# Shaping a minibinder against a bacterial acetyltransferase

The target was a bacterial [ribosomal protein bS18]-alanine N-acetyltransferase: MTMDDVPQIAALEKMCFTMPWSEGLFAAELENNNSYFLTVRLMDKLIGYAGFWLIIDEVHIVSLAVHPEFRRQKIGGMLVTSMLDMAKQKGALRATLEVRETNVPANLLYEKFGFRCVALRKGYYSDTKEHAVIMWMDL

The starting design was an 84-residue minibinder: SPLAGVGRLPPPRSRRELREQILALMNAYKDLVYSGAPEEALREVERAAEEVFEAFGDAYAEELRPQFRDYVRFVRRYADRPGV

Structure prediction before any mutation:
């Protein structure tokens, strides 16, 4: 991710999430040495992004978004593969994330990569009070 | 207890134990913020982390202290849209 990507990432964020992160947040992440964002483009169109924090020896996946018109074309899986490969290169030993219990496609995707549910956090998401599935995997 | 999931831990005796304890406190902090826990509970986790850093007391602990602070700031800033 570069500064030139930020407007398109912010636009995609608004398409994908009910409480989108601001453009300013993405711009600030460029200055965070522990933050890593990956983008996927078709021609000049940004069609996906993913982000993680490297915290000591853990990867915390903080966002994954695929353009609605390009879903179910394995873009999400490509982003997960790339994040985990980069994390391993940086010495991470484990990965974790939170995902809405009701987001069945995302839950199934993460399970395919070896993530397993270790906890359910009731009312975790402030917008809907949906539960979060807390998932972990060894790298 | 705002420290649920980490329990009462002995002072860390190695860099591995320090990392594990600080990561547990970071994860507990995130859970508390996203569940809307009162500010006192959040401050209690911050105090617990400071006690862990002080107990270990070497240059490695001083390298981790700002990472904990930056994590706290990040989680508070982005609380309304947790992860994926």
């Amino acid at each position: 991710m570069t500064m030139d990507d930020v407007p398109q990432i912010a636009a995609l964020e608004k398409m994908c999430f009910t409480m989108p992160w601001s453009e300013g947040l993405f711009a600030a992440e460029l200055e965070n040495n522990n933050s890593y964002f990956l983008t996927v483009r078709l021609m000049d169109k940004l069609i996906g992004y993913a982000g993680f924090w490297l915290i000591i020896d853990e990867v915390h996946i903080v966002s994954l978004a695929v353009h609605p018109e390009f879903r179910r074309q394995k873009i999400g899986g490509m982003l997960v593969t790339s994040m985990l490969d980069m994390a391993k290169q940086k010495g991470a030993l484990r990965a974790t994330l939170e995902v809405r219990e009701t987001n069945v496609p995302a839950n199934l995707l993460y399970e395919k990569f070896g993530f397993r549910c270790v906890a359910l956090r009731k009312g975790y998401y402030s917008d809907t009070k949906e539960h979060a599935v807390i998932m972990w995997m060894d790298l | 207890s705002p420290l649920a999931g980490v329990g009462r831990l002995p002072p860390p005796r190695s860099r591995r134990e320090l990392r594990e304890q600080i990561l547990a406190l970071m994860n507990a902090y995130k859970d508390l913020v996203y569940s809307g826990a009162p500010e006192e509970a959040l401050r209690e986790v911050e105090r617990a982390a400071e006690e862990v850093f002080e107990a270990f007391g070497d240059a490695y602990a001083e390298e981790l202290r700002p990472q904990f602070r930056d994590y706290v700031r990040f989680v508070r800033r982005y609380a309304d849209r947790p992860g994926v």

The site spanned target strands bearing W53, I55, H60 and E98, a helix bearing L25 and E29, and loops that included W21, I56 and Y124. The binder approached it with helix 2, helix 4 and a C-terminal tail. All structures and binding outcomes described here were predicted by computer, and none was measured.

Each design was made from and compared with the current lead, initially the starting sequence. Residues belong to the binder unless identified as the target's.

## Charged residues of the tail and helix 2

The first design carried R81Q, and predicted binding was reduced. In the tail, R81 had formed a salt bridge with target E13, hydrogen-bonded to target W21 and S63, and rested against target F17, M19 and P20. The variant could not be placed reliably, but the shorter, neutral glutamine would be unable to keep the salt bridge.

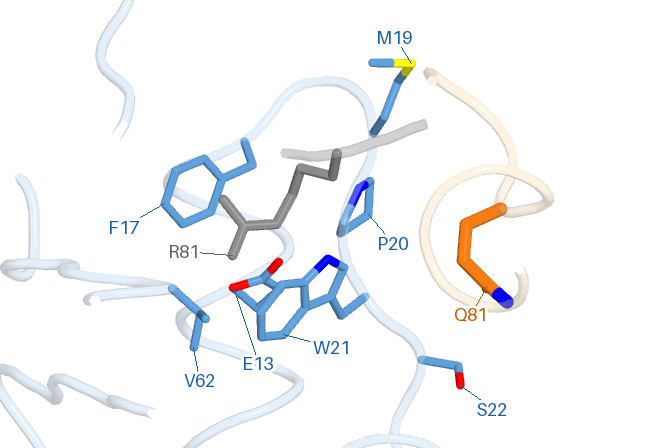
R81Q laid onto the earlier pose, with the old side chain gray, the new one orange, and target residues including E13, F17 and W21 blue. The close-ups each come from a single predicted structure, whose polar contacts are dashed; only those that persist from model to model count as bonds in the text.

D31W together with D80Y was predicted to be harmful. D31 had paired with target R121, while D80 lay against target M19. No dependable model of the new complex emerged. Losing the salt bridge or accommodating two large rings might have been responsible, and the two substitutions could not be judged separately.

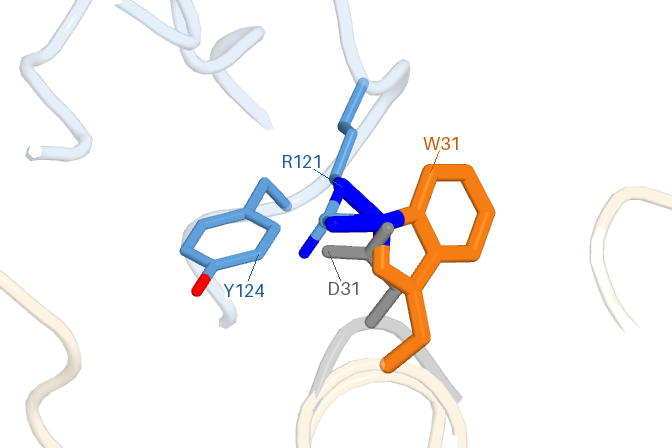
D31W beside target R121 and Y124.

Combining D31L with R81L also reduced predicted binding. Leucine cannot replace the charge pairing of D31 with target R121, or of R81 with target E13. The new contacts were uncertain, but the result was consistent with a need for at least one of these charges.

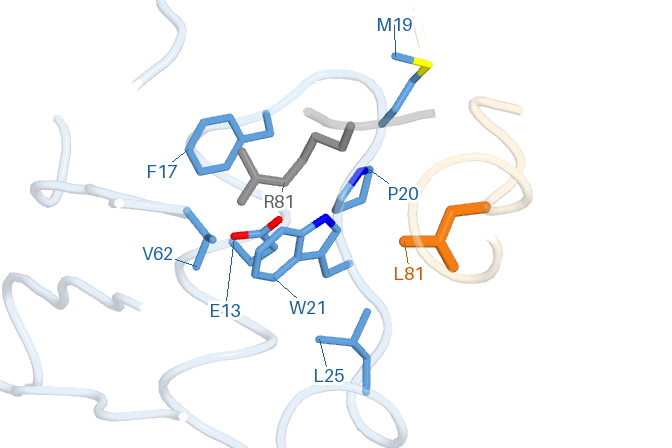
R81L laid onto the earlier pose, among target E13, F17, M19 and W21.

D80E was predicted to be harmless, though it offered no gain. Glutamate kept the negative charge and added one methylene, exchanging the packing against target M19 for glancing contact with target M19 and S126. Close packing here therefore seemed dispensable.

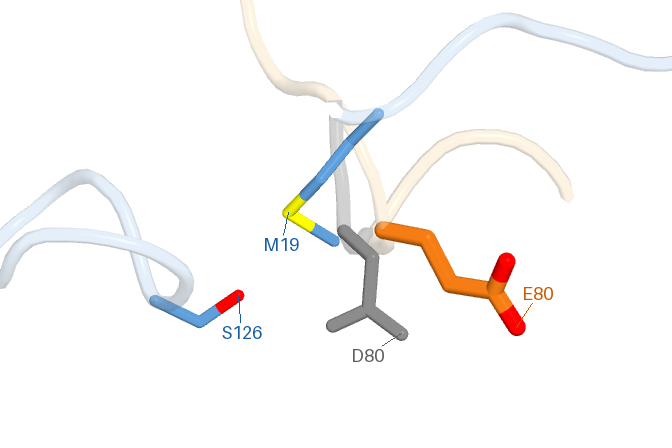
D80E near target M19 and S126.

The pair R19M and K30Y was predicted to be damaging, so the starting design remained the current lead. R19 had lain against target I56 and formed a salt bridge with target D57, while K30 paired with target E98. Removing two positive charges opposite acidic residues was a plausible cause, although the variant's position on the target was unresolved.

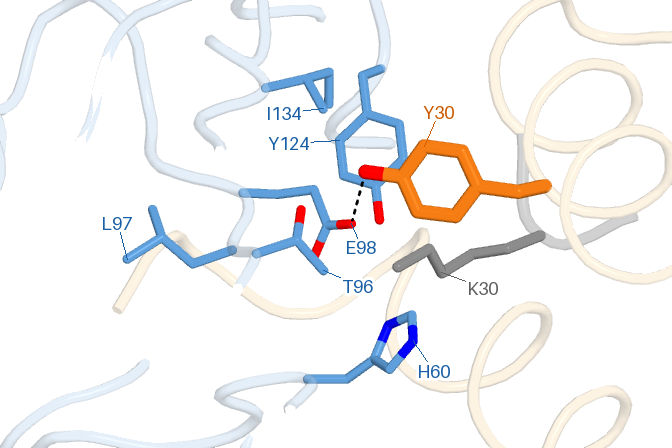
K30Y with target H60, T96, E98 and Y124.

## The helices facing target W53 and I55

With Y71F, predicted binding was greatly improved, and this design became the current lead. On helix 4, Y71 had packed against target W53 and I55. Phenylalanine kept both contacts and added target H60. The substitution removed only a hydroxyl, a group that is costly to bury without a hydrogen-bond partner, so this largely nonpolar patch probably suited the bare ring better.

The effects spread beyond the ring. N27 gained a hydrogen bond to target E58 and contact with target W136, and V75 met target W53. Meanwhile, K30 lost its packing against target E98, as did R81 against target P20.

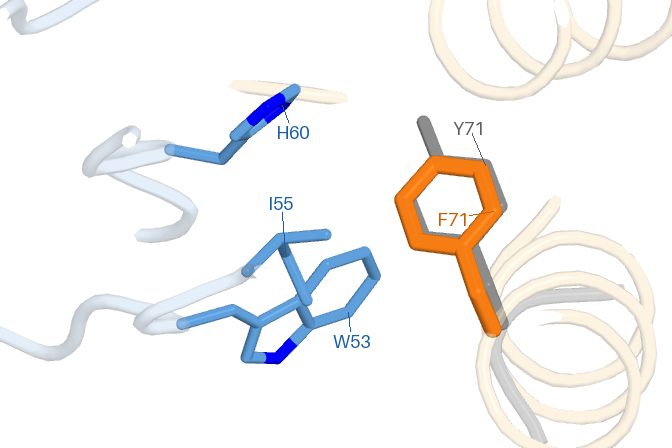
Y71F against target W53, I55 and H60.

The next design added D70Q and F74Q, a combination predicted to be advantageous, and both were carried forward. D70 had made no lasting contact, whereas Q70 touched and hydrogen-bonded to target N34. Q74 preserved the packing of F74 against target W53 and also bonded to target N34. Amides, which both donate and accept hydrogen bonds, appeared to suit this polar border of the site, although neither substitution could be credited alone.

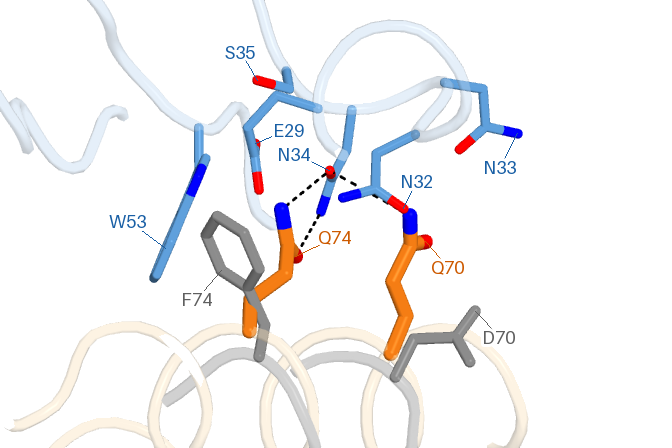
F74Q and D70Q with target E29, N32, N34, S35 and W53.

M26A improved predicted binding and joined the current lead. On helix 2, methionine had lain against target I55 and I56, while alanine only grazed target I55. However, I22 and Q67 now packed against target I56, and Q67 hydrogen-bonded to its backbone, although Q70 lost its bond to target N34. The smaller side chain may have let both helices settle more comfortably, suggesting that a residue can touch the target and still hinder its neighbors.

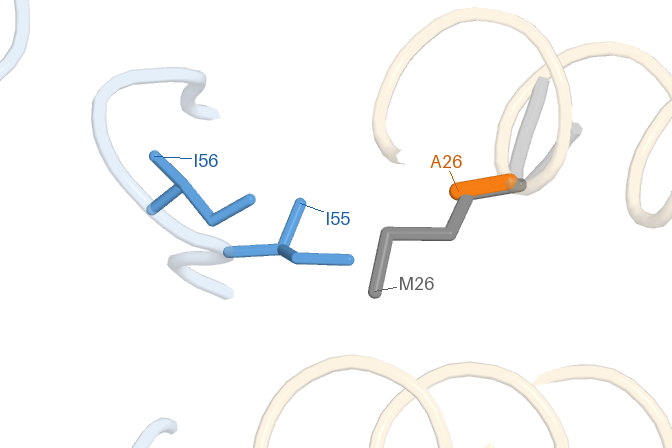
M26A beside target I55 and I56.

## Helix 4 and the adjoining surfaces

Predicted binding was reduced when Q74Y was combined with P82Y. In the current lead, Q74 hydrogen-bonded to target E29, N34 and S35. Tyrosine stayed against target W53 but exchanged those bonds for one to target N32. P82 had rested against target Y124 and Y125, whereas Y82 kept only the latter and gained a backbone hydrogen bond with target S126.

Nearby, Y78 lost its bond to target L25, R81 its contact with target M19, and V84 its contact with target I61. Either the disturbed polar network or the loss of proline's rigidity could have contributed, and neither substitution was kept.

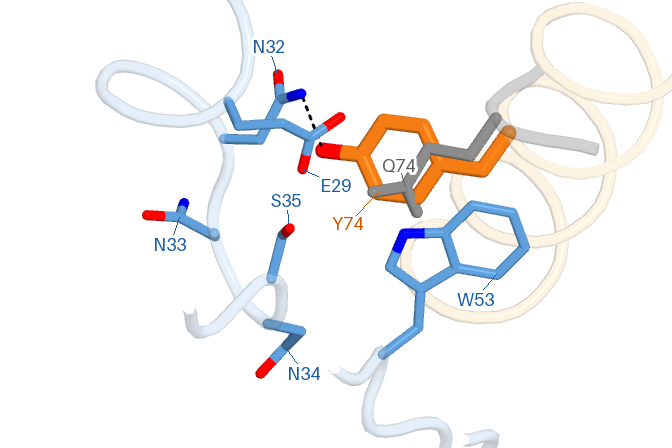
Q74Y among target E29, N32, N34, S35 and W53.

Y78R left predicted binding essentially unchanged and was not adopted. Like tyrosine, arginine lay along target W21, L25, E29 and W53 and hydrogen-bonded to the backbone of target L25. The hydrogen bond to target E29 became a salt bridge. Arginine's long hydrocarbon stem apparently stood in for the ring, while its charge brought no net benefit.

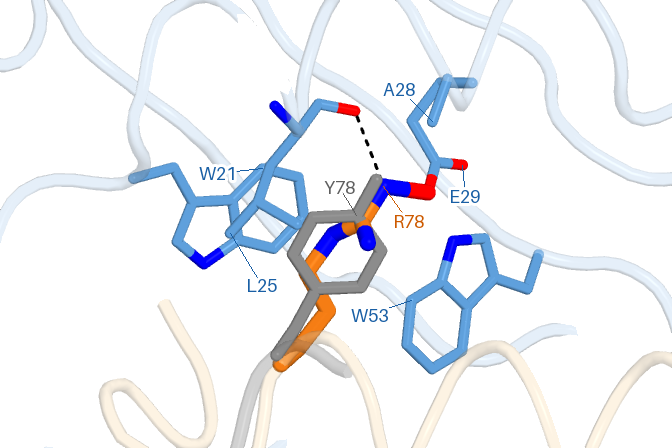
Y78R with target W21, L25, E29 and W53.

A design bearing L23S and V75K was predicted to be severely damaging. L23 had packed against target I55, I56 and E58, but serine offered only a hydrogen bond to target E58. K75 pressed against target W53, which valine had merely brushed. The loss of hydrophobic cover, the cost of placing a charge in nonpolar surroundings, or both could have accounted for the large decline.

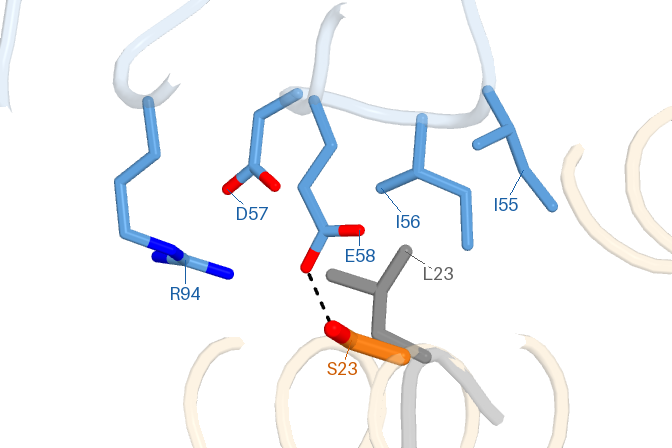
L23S near target I55, I56 and E58.

Y78L was predicted to be tolerated, without displacing the current lead. Leucine retained contact with target W21, L25 and W53, and V75 gained packing against target W53. Tyrosine's hydrogen bonds to target L25 and E29 disappeared at no evident cost, suggesting that covering the nonpolar surface was the more relevant role.

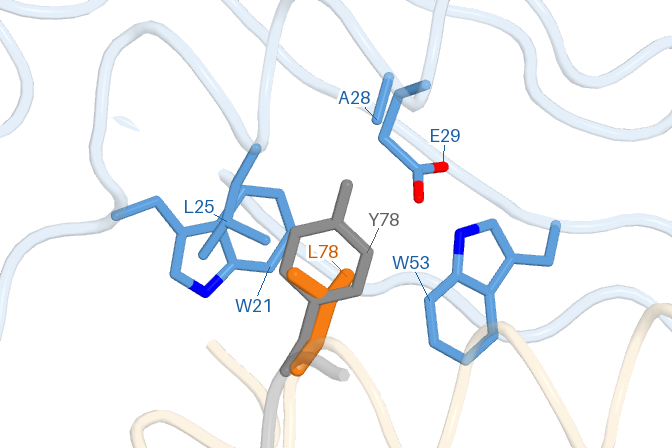
Y78L beside target W21, L25, E29 and W53.

Shortening an amide with Q74N made little difference to predicted binding, and glutamine was retained. Asparagine still touched target W53 but bonded to target N32 in place of target E29, N34 and S35. Q70 traded its own bond to target N32 for packing, and Q67 lost packing against target I56. The exact hydrogen-bond partners thus seemed flexible, so their loss alone was unlikely to explain the earlier result with Q74Y and P82Y.

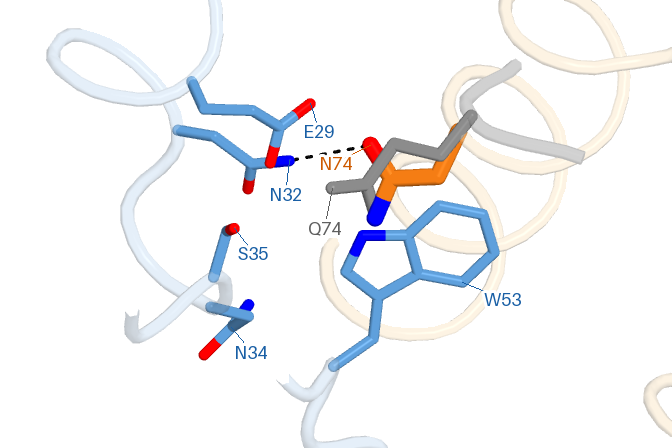
Q74N with target E29, N32, N34, S35 and W53.

## The tip of the tail and the flank of helix 4

Together, F68K and V84I were predicted to be harmful. V84 had nestled among target I61, V62, S63, L64, L97 and Y110. Isoleucine kept the backbone hydrogen bond with target E98 but packed only against target S63, as though the pocket had no room for an extra carbon. K68 also brought a charged side chain against target I55, which F68 had scarcely reached, so the penalty could not be assigned to the tail alone.

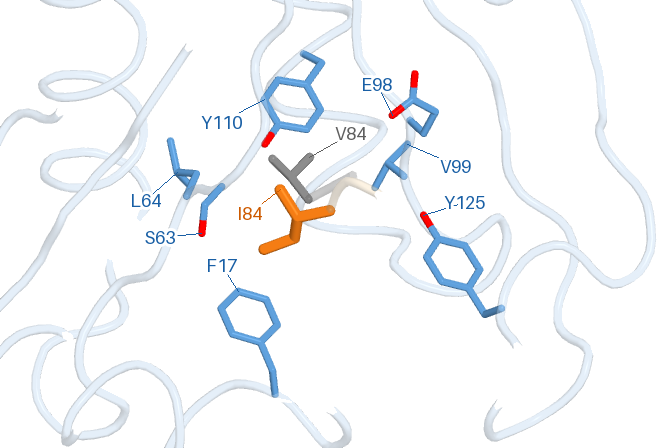
V84I among target S63, L64, E98 and Y110.

Predicted binding was about the same with Q70T and G83D, and neither was carried forward. Threonine gave up the hydrogen bond to target N32. Where glycine had only skimmed target V62 and E98, D83 met target F17 and formed a salt bridge with target R100. However, R81 lost contact with target F17, and V84 lost both its packing against target L97 and its backbone bond with target E98. These losses may have offset the new charge pair.

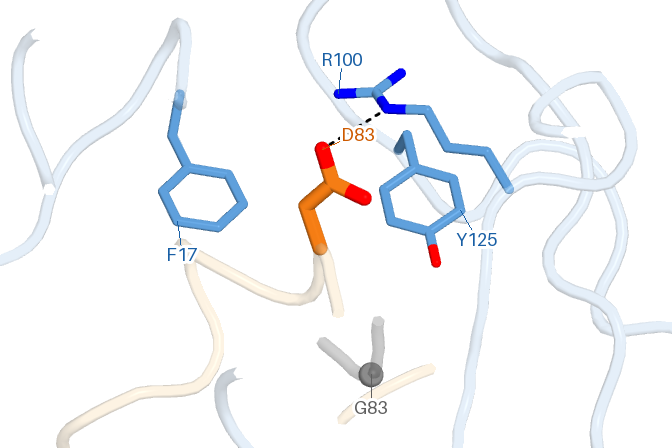
G83D with target F17, R100 and Y125, the old binder laid onto the new pose.

The charge reversal R77E was predicted to be harmless, leaving the current lead in place. R77 had leaned on target L25, whereas glutamate found no stable partner, and V84 lost contact with target L97 and Y110. Position 77 appeared peripheral, although the contacts did not explain why the looser tail carried no penalty.

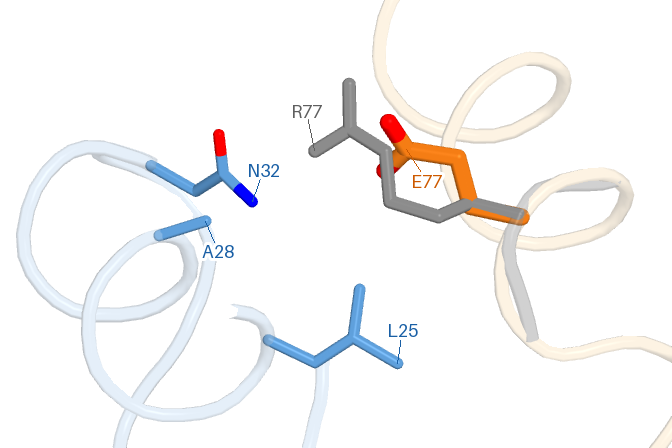
R77E near target L25, A28 and N32.

Q74R was predicted to be tolerated but gave no advantage. Arginine stayed against target W53, formed a salt bridge with target E29, touched target S35 and hydrogen-bonded to the backbone of target N33 and N34. As with asparagine, a different polar network seemed to serve about as well as glutamine's.

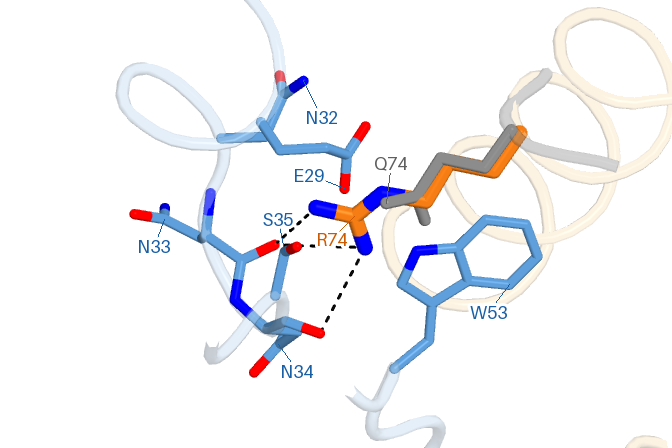
Q74R among target E29, N33, N34, S35 and W53.

With Y78F, predicted binding was effectively unchanged, and tyrosine was kept. The ring still covered target W21, L25, E29 and W53 but lost its hydrogen bonds, while R81 gained a backbone hydrogen bond to target W21. This agreed with Y78L in suggesting that the hydroxyl was optional. The same chemical change had been predicted to be very helpful at position 71, illustrating how much a substitution depends on its surroundings.

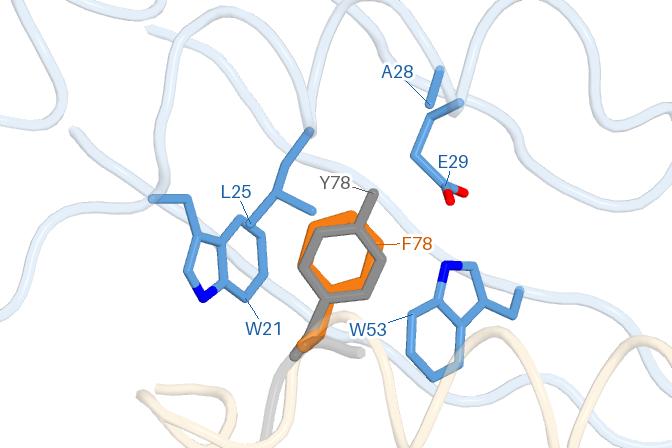
Y78F against target W21, L25, E29 and W53.

## The interface as a whole

The best design overall carried M26A, D70Q, Y71F and F74Q, and its predicted binding was greatly improved over the start, with a confidently modelled interface.

Its sequence was: SPLAGVGRLPPPRSRRELREQILALANAYKDLVYSGAPEEALREVERAAEEVFEAFGDAYAEELRPQFRQFVRQVRRYADRPGV

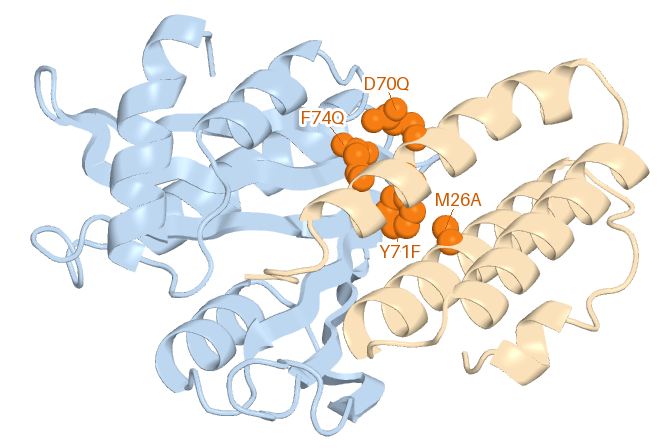
The final complex, with the target pale blue, the binder pale orange and the side chains that differ from the start shown as orange spheres.

The predictions favored a closely fitted nonpolar center over target W53, I55 and I56. The clearest evidence supported phenylalanine over tyrosine at position 71 and a small alanine over methionine at 26, with L23 packing alongside. Around this center, N27 and Q67 supplied hydrogen bonds. The predictions also favored glutamines at 70 and 74 as a pair, though asparagine or arginine served equally at 74. Position 78 accepted tyrosine, phenylalanine, leucine or arginine, all able to cover target W21, L25 and W53.

In the tail, the models favored arginine at 81, opposite target E13, while positions 77 and 80 tolerated glutamate. Evidence from paired substitutions, which was less certain, supported keeping P82, the compact V84 and the charges of R19, K30 and D31. With the same caution, the predictions argued against a small polar residue at 23, an aromatic ring at 74, and lysine at 68 or 75, where it would face the target's nonpolar center.